Client: The target is a DUF3630 family protein from Thalassotalea: MKLTQINSHTVRLDLANQWDQEQALSLSQEILGKLGEHQVIETIAGADRFDCRFRFAEQDFVLHFEHYSESCWIEADDEFNELGIAPLLPVLIKR

The starting nanobody, numbered sequentially along its chain, is: QVQLQESGGGLVQPGGSLRLSCAASGTISSLNVMGWYRQAPGKERELVASIIRKKYTYYAESVEGRFTISRDNVKNTLYLQMNSLKPEDTAMYYCRDFRSNSWGQGTQVTVSS

Co-folded model of the target and the binder:
């Protein structure tokens, strides 16, 4: 898995293998498992999208999957999150 | 603009200890996500430890239990306490601020008998 930071609030995840919509839940659990302690707040599944809102280190984020573009990315979830995506970078960039 | 300067490296025998320091200067109002990386000759730079604010820490498996990351907000200094050092810990050690993506110049740690 490779990370590309798009801006202060968004990081794109380039997954090693192609994936389909049915795999989004299991992939989300694998990705969030890398964080250690976290809390899943909400999961929204659609035909072509899968979104998982979670809390890590007292900050909220959303993990997004979009099947049409084969995209996976995480956004910092609120306008008051002054840290942006930075808290995730150390734990997701383990290699 | 954040400027980072590492210090505290040196030559130690196996089983010894060192404490690395990373002094931050410049526009430092939010050094809340920081870490230590290391790079051994011929290897890629790897994350060793990180800290969010003063509370959430991460350690690479190879150093867990031996290294402790900490932070002094009054001095704006990040620390890495390294105990029970092994030859495998020999590397250039770098401090990073994740928000500004700023790096220090590095400090050499050499562990040899």
């Amino acid at each position: 898995m490779k990370l590309t930071q798009i801006n202060s609030h968004t990081v794109r995840l380039d997954l090693a293998n192609q994936w389909d919509q049915e795999q989004a839940l299991s992939l989300s659990q694998e990705i969030l498992g890398k964080l250690g302690e976290h809390q899943v707040i909400e999961t929204i599944a659609g035909a072509d999208r899968f979104d998982c809102r979670f809390r890590f280190a007292e900050q909220d984020f959303v993990l997004h999957f979009e099947h049409y573009s084969e995209s996976c990315w995480i956004e910092a979830d609120d306008e008051f999150n002054e840290l942006g995506i930075a808290p995730l970078l150390p734990v997701l960039i383990k290699r | 603009q954040v400027q980072l300067q590492e210090s505290g490296g040196g030559l130690v025998q196996p089983g010894g200890s060192l404490r690395l320091s990373c002094a931050a200067s410049g526009t430092i109002s939010s050094l809340n996500v920081m870490g230590w990386y290391r790079q051994a000759p011929g290897k890629e730079r790897e994350l060793v430890a990180s800290i969010i604010r003063k509370k959430y820490t991460y350690y690479a498996e190879s150093v867990e239990g031996r290294f402790t990351i900490s932070r002094d907000n009054v001095k704006n200094t990040l620390y890495l306490q390294m105990n029970s050092l092994k030859p495998e810990d020999t590397a250039m050690y770098y401090c990073r601020d994740f928000r500004s993506n700023s790096w220090g110049q590095g400090t050499q740690v050499t562990v040899s008998s």

Consultant: Every structure and every effect on binding described here comes from computation, not from measurement.

Client: The first step is Y56F in the binder's CDR2. The tyrosine rests against target A57 and E58 and hydrogen-bonds to E58. What happens without its hydroxyl?

Consultant: Affinity is expected to stay about level, so the parent sequence is unchanged. Phenylalanine keeps both packing contacts and loses the hydrogen bond, which suggests the ring matters more than the hydroxyl.

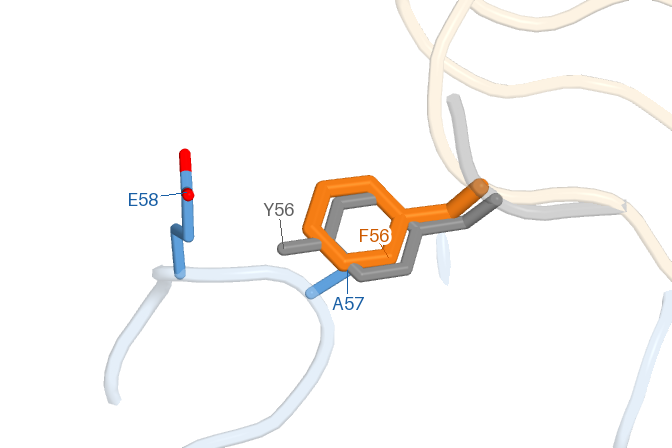
Binder Y56F beside target A57 and E58, with the old side chain gray, the new one orange and target residues blue. Dashes in these pictures mark polar contacts in a single prediction; the discussion ignores those that don't recur across predictions.

Client: What about Y56H, putting a different ring against the same target pair?

Consultant: That is expected to reduce affinity, and the tyrosine stays. No reliable binding pose emerges. Histidine is smaller and more polar, so it may cover this target loop less well.

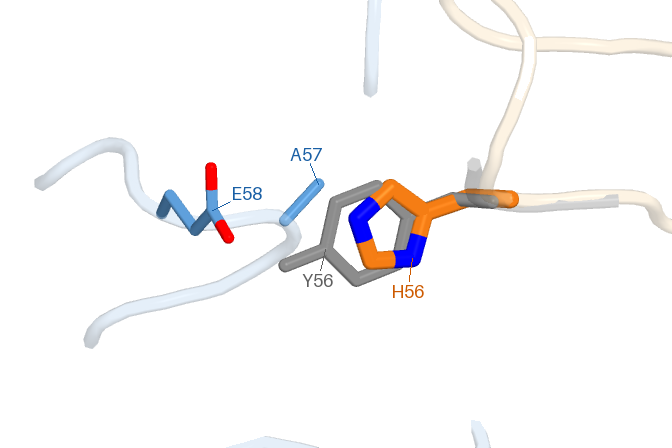
Binder Y56H with target A57 and E58.

Client: Next come V33I, S50H and R99Y together. Binder V33 touches target A86, P87 and P90, and S50 touches P90. R99 lies against target L83 and hydrogen-bonds to the backbone of E82.

Consultant: The trio is expected to reduce affinity and is dropped. Its placement on the target is uncertain. Extra bulk at positions 33 and 50 could crowd the target helix, but no replacement can be singled out.

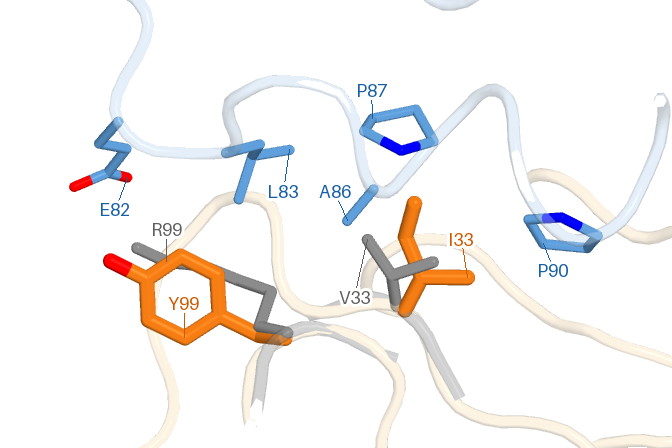
Binder V33I and R99Y, overlaid on the parent's pose, with target E82, L83, A86, P87 and P90.

Client: And S50G, Y56Q and R96D? Binder S50 meets target P90, Y56 meets A57 and E58, and R96 has no lasting target contact.

Consultant: Lower affinity is expected, so the parent sequence stands. There is no dependable pose to inspect. Losing the aromatic ring may hurt, though removing a side chain and reversing a charge could also contribute.

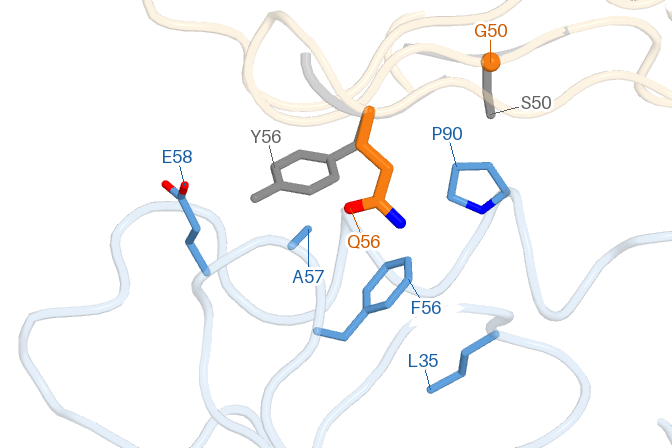
Binder Y56Q and S50G, overlaid on the parent's pose, with target L35, F56, A57, E58 and P90.

Client: Suppose we combine V33I and S50D, both at residues touching target P90, with Y56F beside target A57 and E58.

Consultant: This step is expected to reduce affinity and is set aside, with no convincing pose. Y56F was neutral alone, so suspicion falls on the other two. Aspartate would bring a charge against the nonpolar proline ring, and isoleucine may need more room than there is.

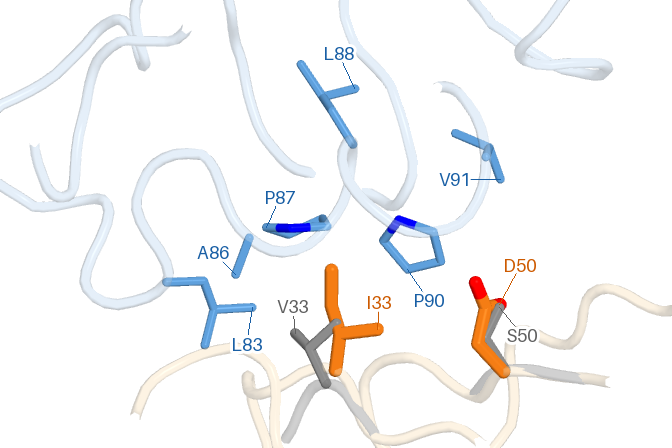
Binder V33I and S50D, overlaid on the parent's pose, with target L83, A86, P87, L88, P90 and V91.

Client: Binder I52, in CDR2, sits against target F56, A57 and P87. How does I52M fare?

Consultant: It is expected to reduce affinity, so isoleucine remains. The complex cannot be placed with confidence. Both side chains are hydrophobic, so shape is the likely issue: long, flexible methionine may fit less snugly than branched isoleucine.

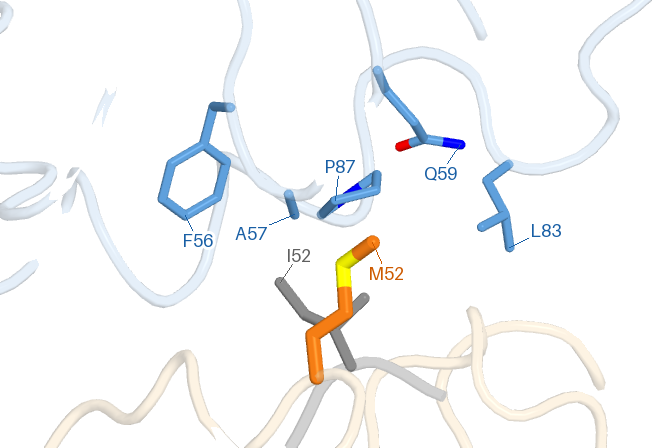
Binder I52M with target F56, A57, Q59, L83 and P87.

Client: Y56K would swap the ring lying on target A57 and E58 for a positive charge. What is the prediction?

Consultant: A drop in affinity is expected, and the replacement is not kept. No trustworthy pose supports a salt bridge to target E58. The broad face shared by tyrosine and phenylalanine seems more useful here than an opposite charge.

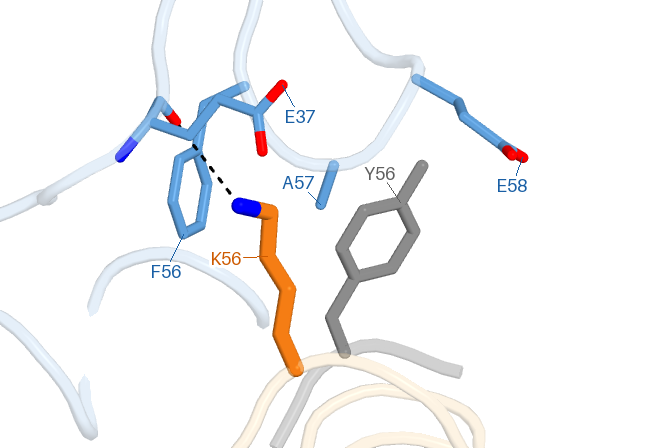
Binder Y56K with target E37, F56, A57 and E58.

Client: Now R99V, in CDR3. The arginine packs against target L83 and donates a hydrogen bond to the E82 backbone.

Consultant: This is expected to enhance affinity greatly, and it becomes the parent sequence. Valine only grazes target E82, L83 and A86. Elsewhere, binder I52 trades target A57 for P90, and binder R53 gains contact with target E58. Valine's own contacts hardly explain the gain; perhaps removing the long arginine lets the rest of the nanobody settle better.

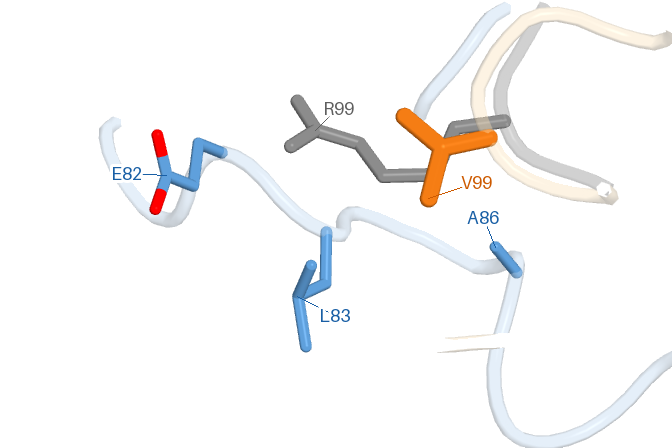
Binder R99V with target E82, L83 and A86.

Client: From there, consider I52L, Y56R and V99P. Binder I52 now touches target F56, P87 and P90, Y56 still engages A57 and E58, and V99 brushes E82, L83 and A86.

Consultant: Together they are expected to reduce affinity sharply, so none is kept. No credible pose results. Leucine moves the branch point, arginine removes the ring and proline constrains the CDR3 backbone, and any of these could be responsible.

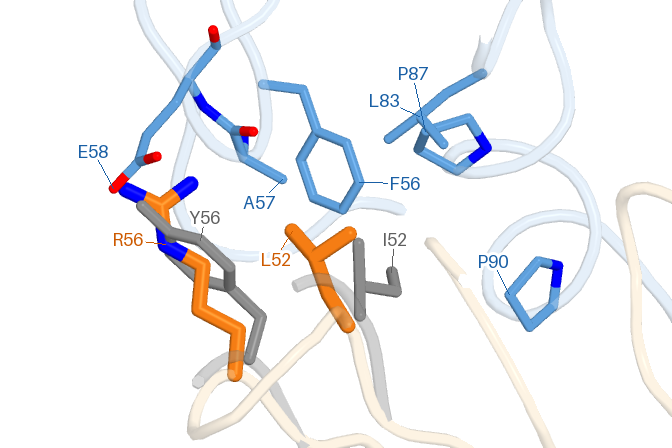
Binder Y56R and I52L, overlaid on the parent's pose, with target F56, A57, E58, L83, P87 and P90.

Client: What of V33T, R53Q and Y58F? Binder V33 contacts target A86, P87 and P90, and Y58 contacts F56 and V91. R53 lies along target E58 and L83, hydrogen-bonding to Q59 and the A57 backbone.

Consultant: A large loss of affinity is expected, and the parent sequence holds. The binding arrangement is unresolved. Threonine puts a hydroxyl on a nonpolar patch, and glutamine lacks arginine's reach and charge, but their effects cannot be separated from that of Y58F.

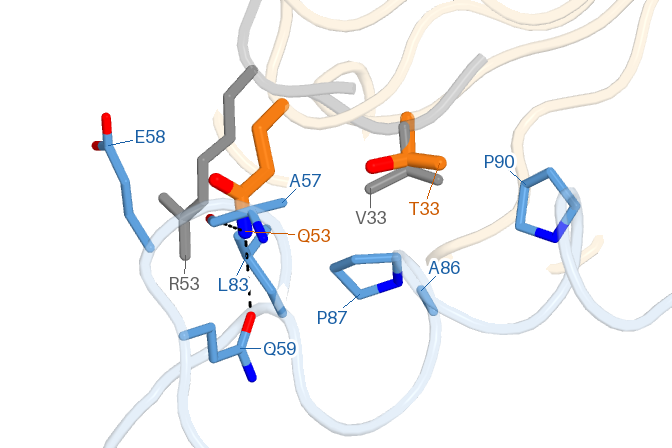
Binder R53Q and V33T with target A57, E58, Q59, L83, A86, P87 and P90.

Client: Then N32S, S50K and Y58V. Binder N32 touches target L83, S50 touches P90, and Y58 touches F56 and V91.

Consultant: This set is expected to reduce affinity greatly and is discarded. Again the pose is too uncertain to read. A long, charged lysine against target P90 is a plausible cause, though it is not tested alone.

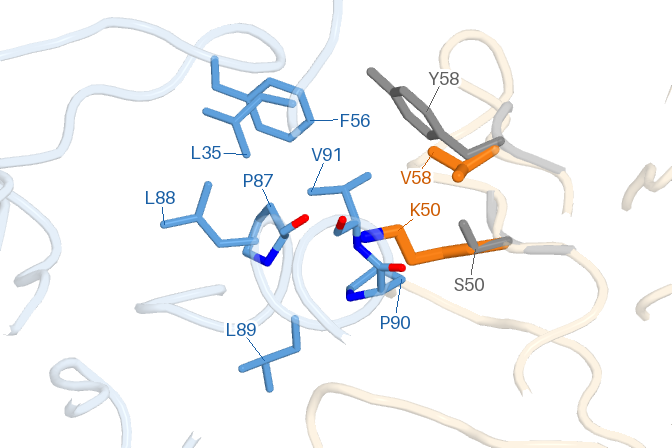
Binder Y58V and S50K, overlaid on the parent's pose, with target L35, F56, P87, L88, L89, P90 and V91.

Client: How about N32Q, S50A and S100T? Binder N32 and S50 meet target L83 and P90 respectively, while S100 makes no steady contact.

Consultant: The step is expected to enhance affinity, and all three enter the parent sequence. Binder Q32 and A50 keep the same partners, and T100 still has none. Binder Y58 gains a hydrogen bond to the target L35 backbone, while R53 stops packing against target E58. Alanine's methyl group may suit the proline better than serine's hydroxyl, but the credit belongs to the set.

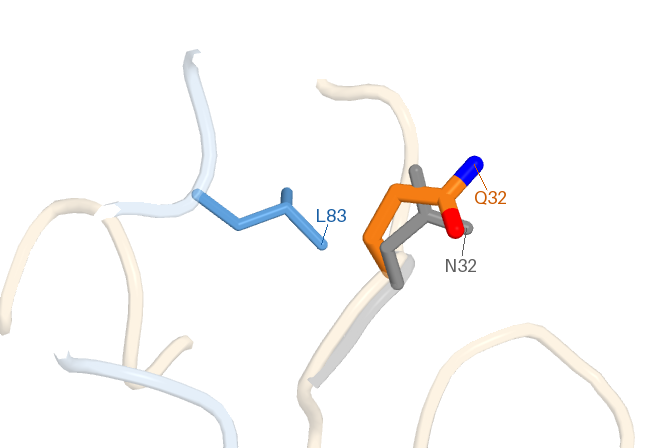
Binder N32Q with target L83.

Client: What does V33I do by itself? This CDR1 valine still sits on target A86, P87 and P90.

Consultant: It is expected to reduce affinity steeply, so valine stays. Isoleucine keeps those contacts and adds target L83, and binder Y56 makes a hydrogen bond to target E58. However, binder Y58 loses its bond to target L35, and binder V99 loses contact with L83. The extra carbon may wedge the surfaces out of register, so a new contact need not mean a better fit.

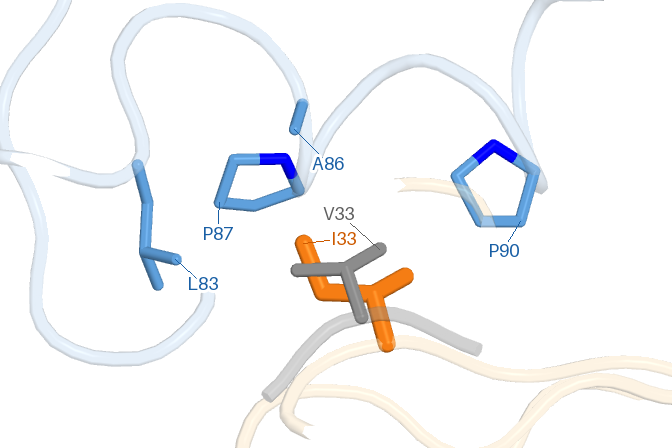
Binder V33I with target L83, A86, P87 and P90.

Client: Take V33A, A50S and I52V. All three current residues touch target P90, with V33 also on A86 and P87, and I52 on F56 and P87.

Consultant: Much weaker affinity is expected, and the parent sequence is retained. Binder A33 reaches only target A86, and V52 only P87. S50 still meets target P90, and binder V99 picks up A86. The shorter side chains probably leave the nonpolar center underfilled, though the blame cannot be divided among the three.

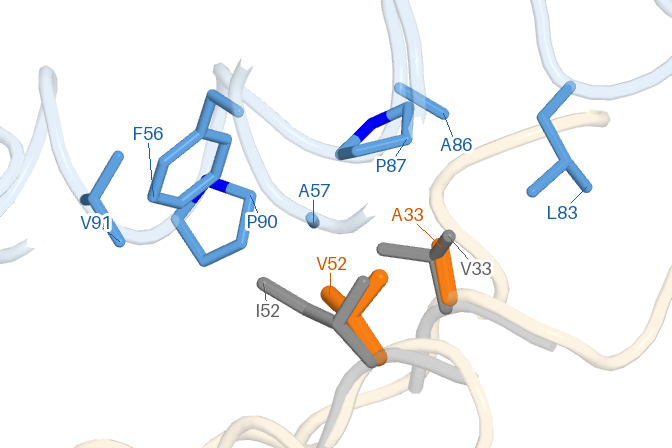
Binder I52V and V33A with target F56, A57, L83, A86, P87, P90 and V91.

Client: Binder Y58, in CDR2, packs against target V91 and hydrogen-bonds to the L35 backbone. What follows from Y58N?

Consultant: It is expected to enhance affinity and joins the parent sequence. Asparagine keeps the contact with target V91 and gives up the hydrogen bond. The contacts do not explain the gain, although a smaller polar side chain may sit more easily at this edge.

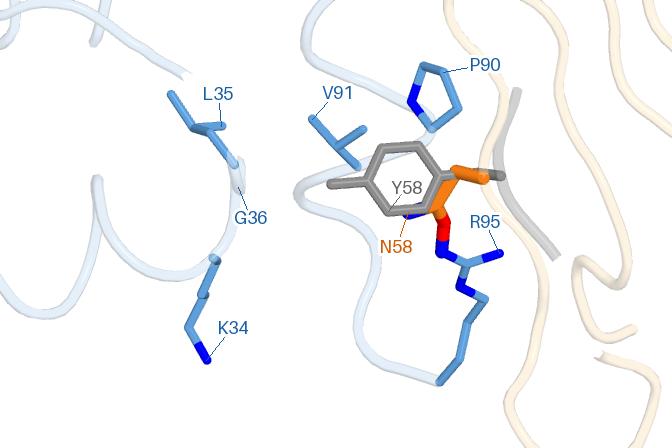
Binder Y58N with target K34, L35, G36, P90, V91 and R95.

Client: And R53S, Y59R and F98W? Binder R53 hydrogen-bonds to target Q59 and the A57 backbone and touches E58 and L83. Y59 has no stable contact, and F98 rests on target L89 and P90.

Consultant: These are expected to reduce affinity substantially and are not adopted. Binder S53 merely skims target A57, R59 finds no partner, and W98 keeps L89 and P90. Binder N58 also loses target V91. Losing the arginine's network is the most visible explanation, but the other replacements may share in the effect.

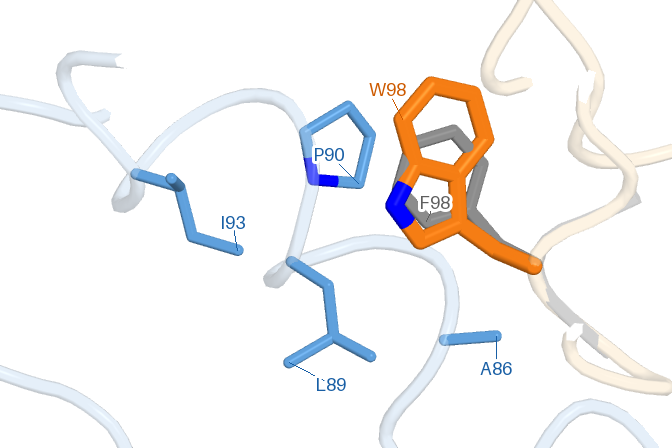
Binder F98W with target A86, L89, P90 and I93.

Client: Which design comes out best overall?

Consultant: The one carrying N32Q, S50A, Y58N, R99V and S100T. It is expected to enhance affinity greatly over the start, and its modelled interface is moderately confident. Its sequence is: QVQLQESGGGLVQPGGSLRLSCAASGTISSLQVMGWYRQAPGKERELVAAIIRKKYTNYAESVEGRFTISRDNVKNTLYLQMNSLKPEDTAMYYCRDFVTNSWGQGTQVTVSS

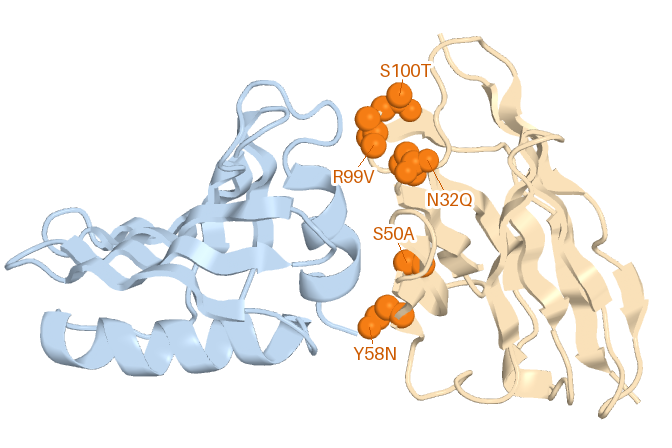
The whole final complex, with the target pale blue, the binder pale orange and side chains that differ from the start as orange spheres.

Client: So what does this target want from a binder?

Consultant: The predictions favor closely fitted nonpolar side chains around the target helix from A86 to V91, especially P90. Binder V33, L47, A50, I52 and F98 all meet that proline. Size and shape seem critical, since both V33I and I52M lower predicted affinity on their own. The nonpolar residues L47 and F98 remain throughout, though neither is varied alone.

At the target stretch from A57 to Q59, they favor a tyrosine or phenylalanine ring at binder position 56, with the hydroxyl optional. Binder R53 supplies hydrogen bonds there, although it is only ever replaced in combination. Near target L83, they favor compact valine over arginine at binder position 99 and accommodate glutamine at 32. Beside target V91, they prefer asparagine to tyrosine at binder position 58.

They argue against histidine or lysine at binder position 56 and added bulk at 33. More tentatively, they disfavor bulky or charged residues at 50, and shortening 33, 52 or 53. Hydrogen bonds alone are a poor guide here, because R99V and Y58N each give one up and still raise predicted affinity.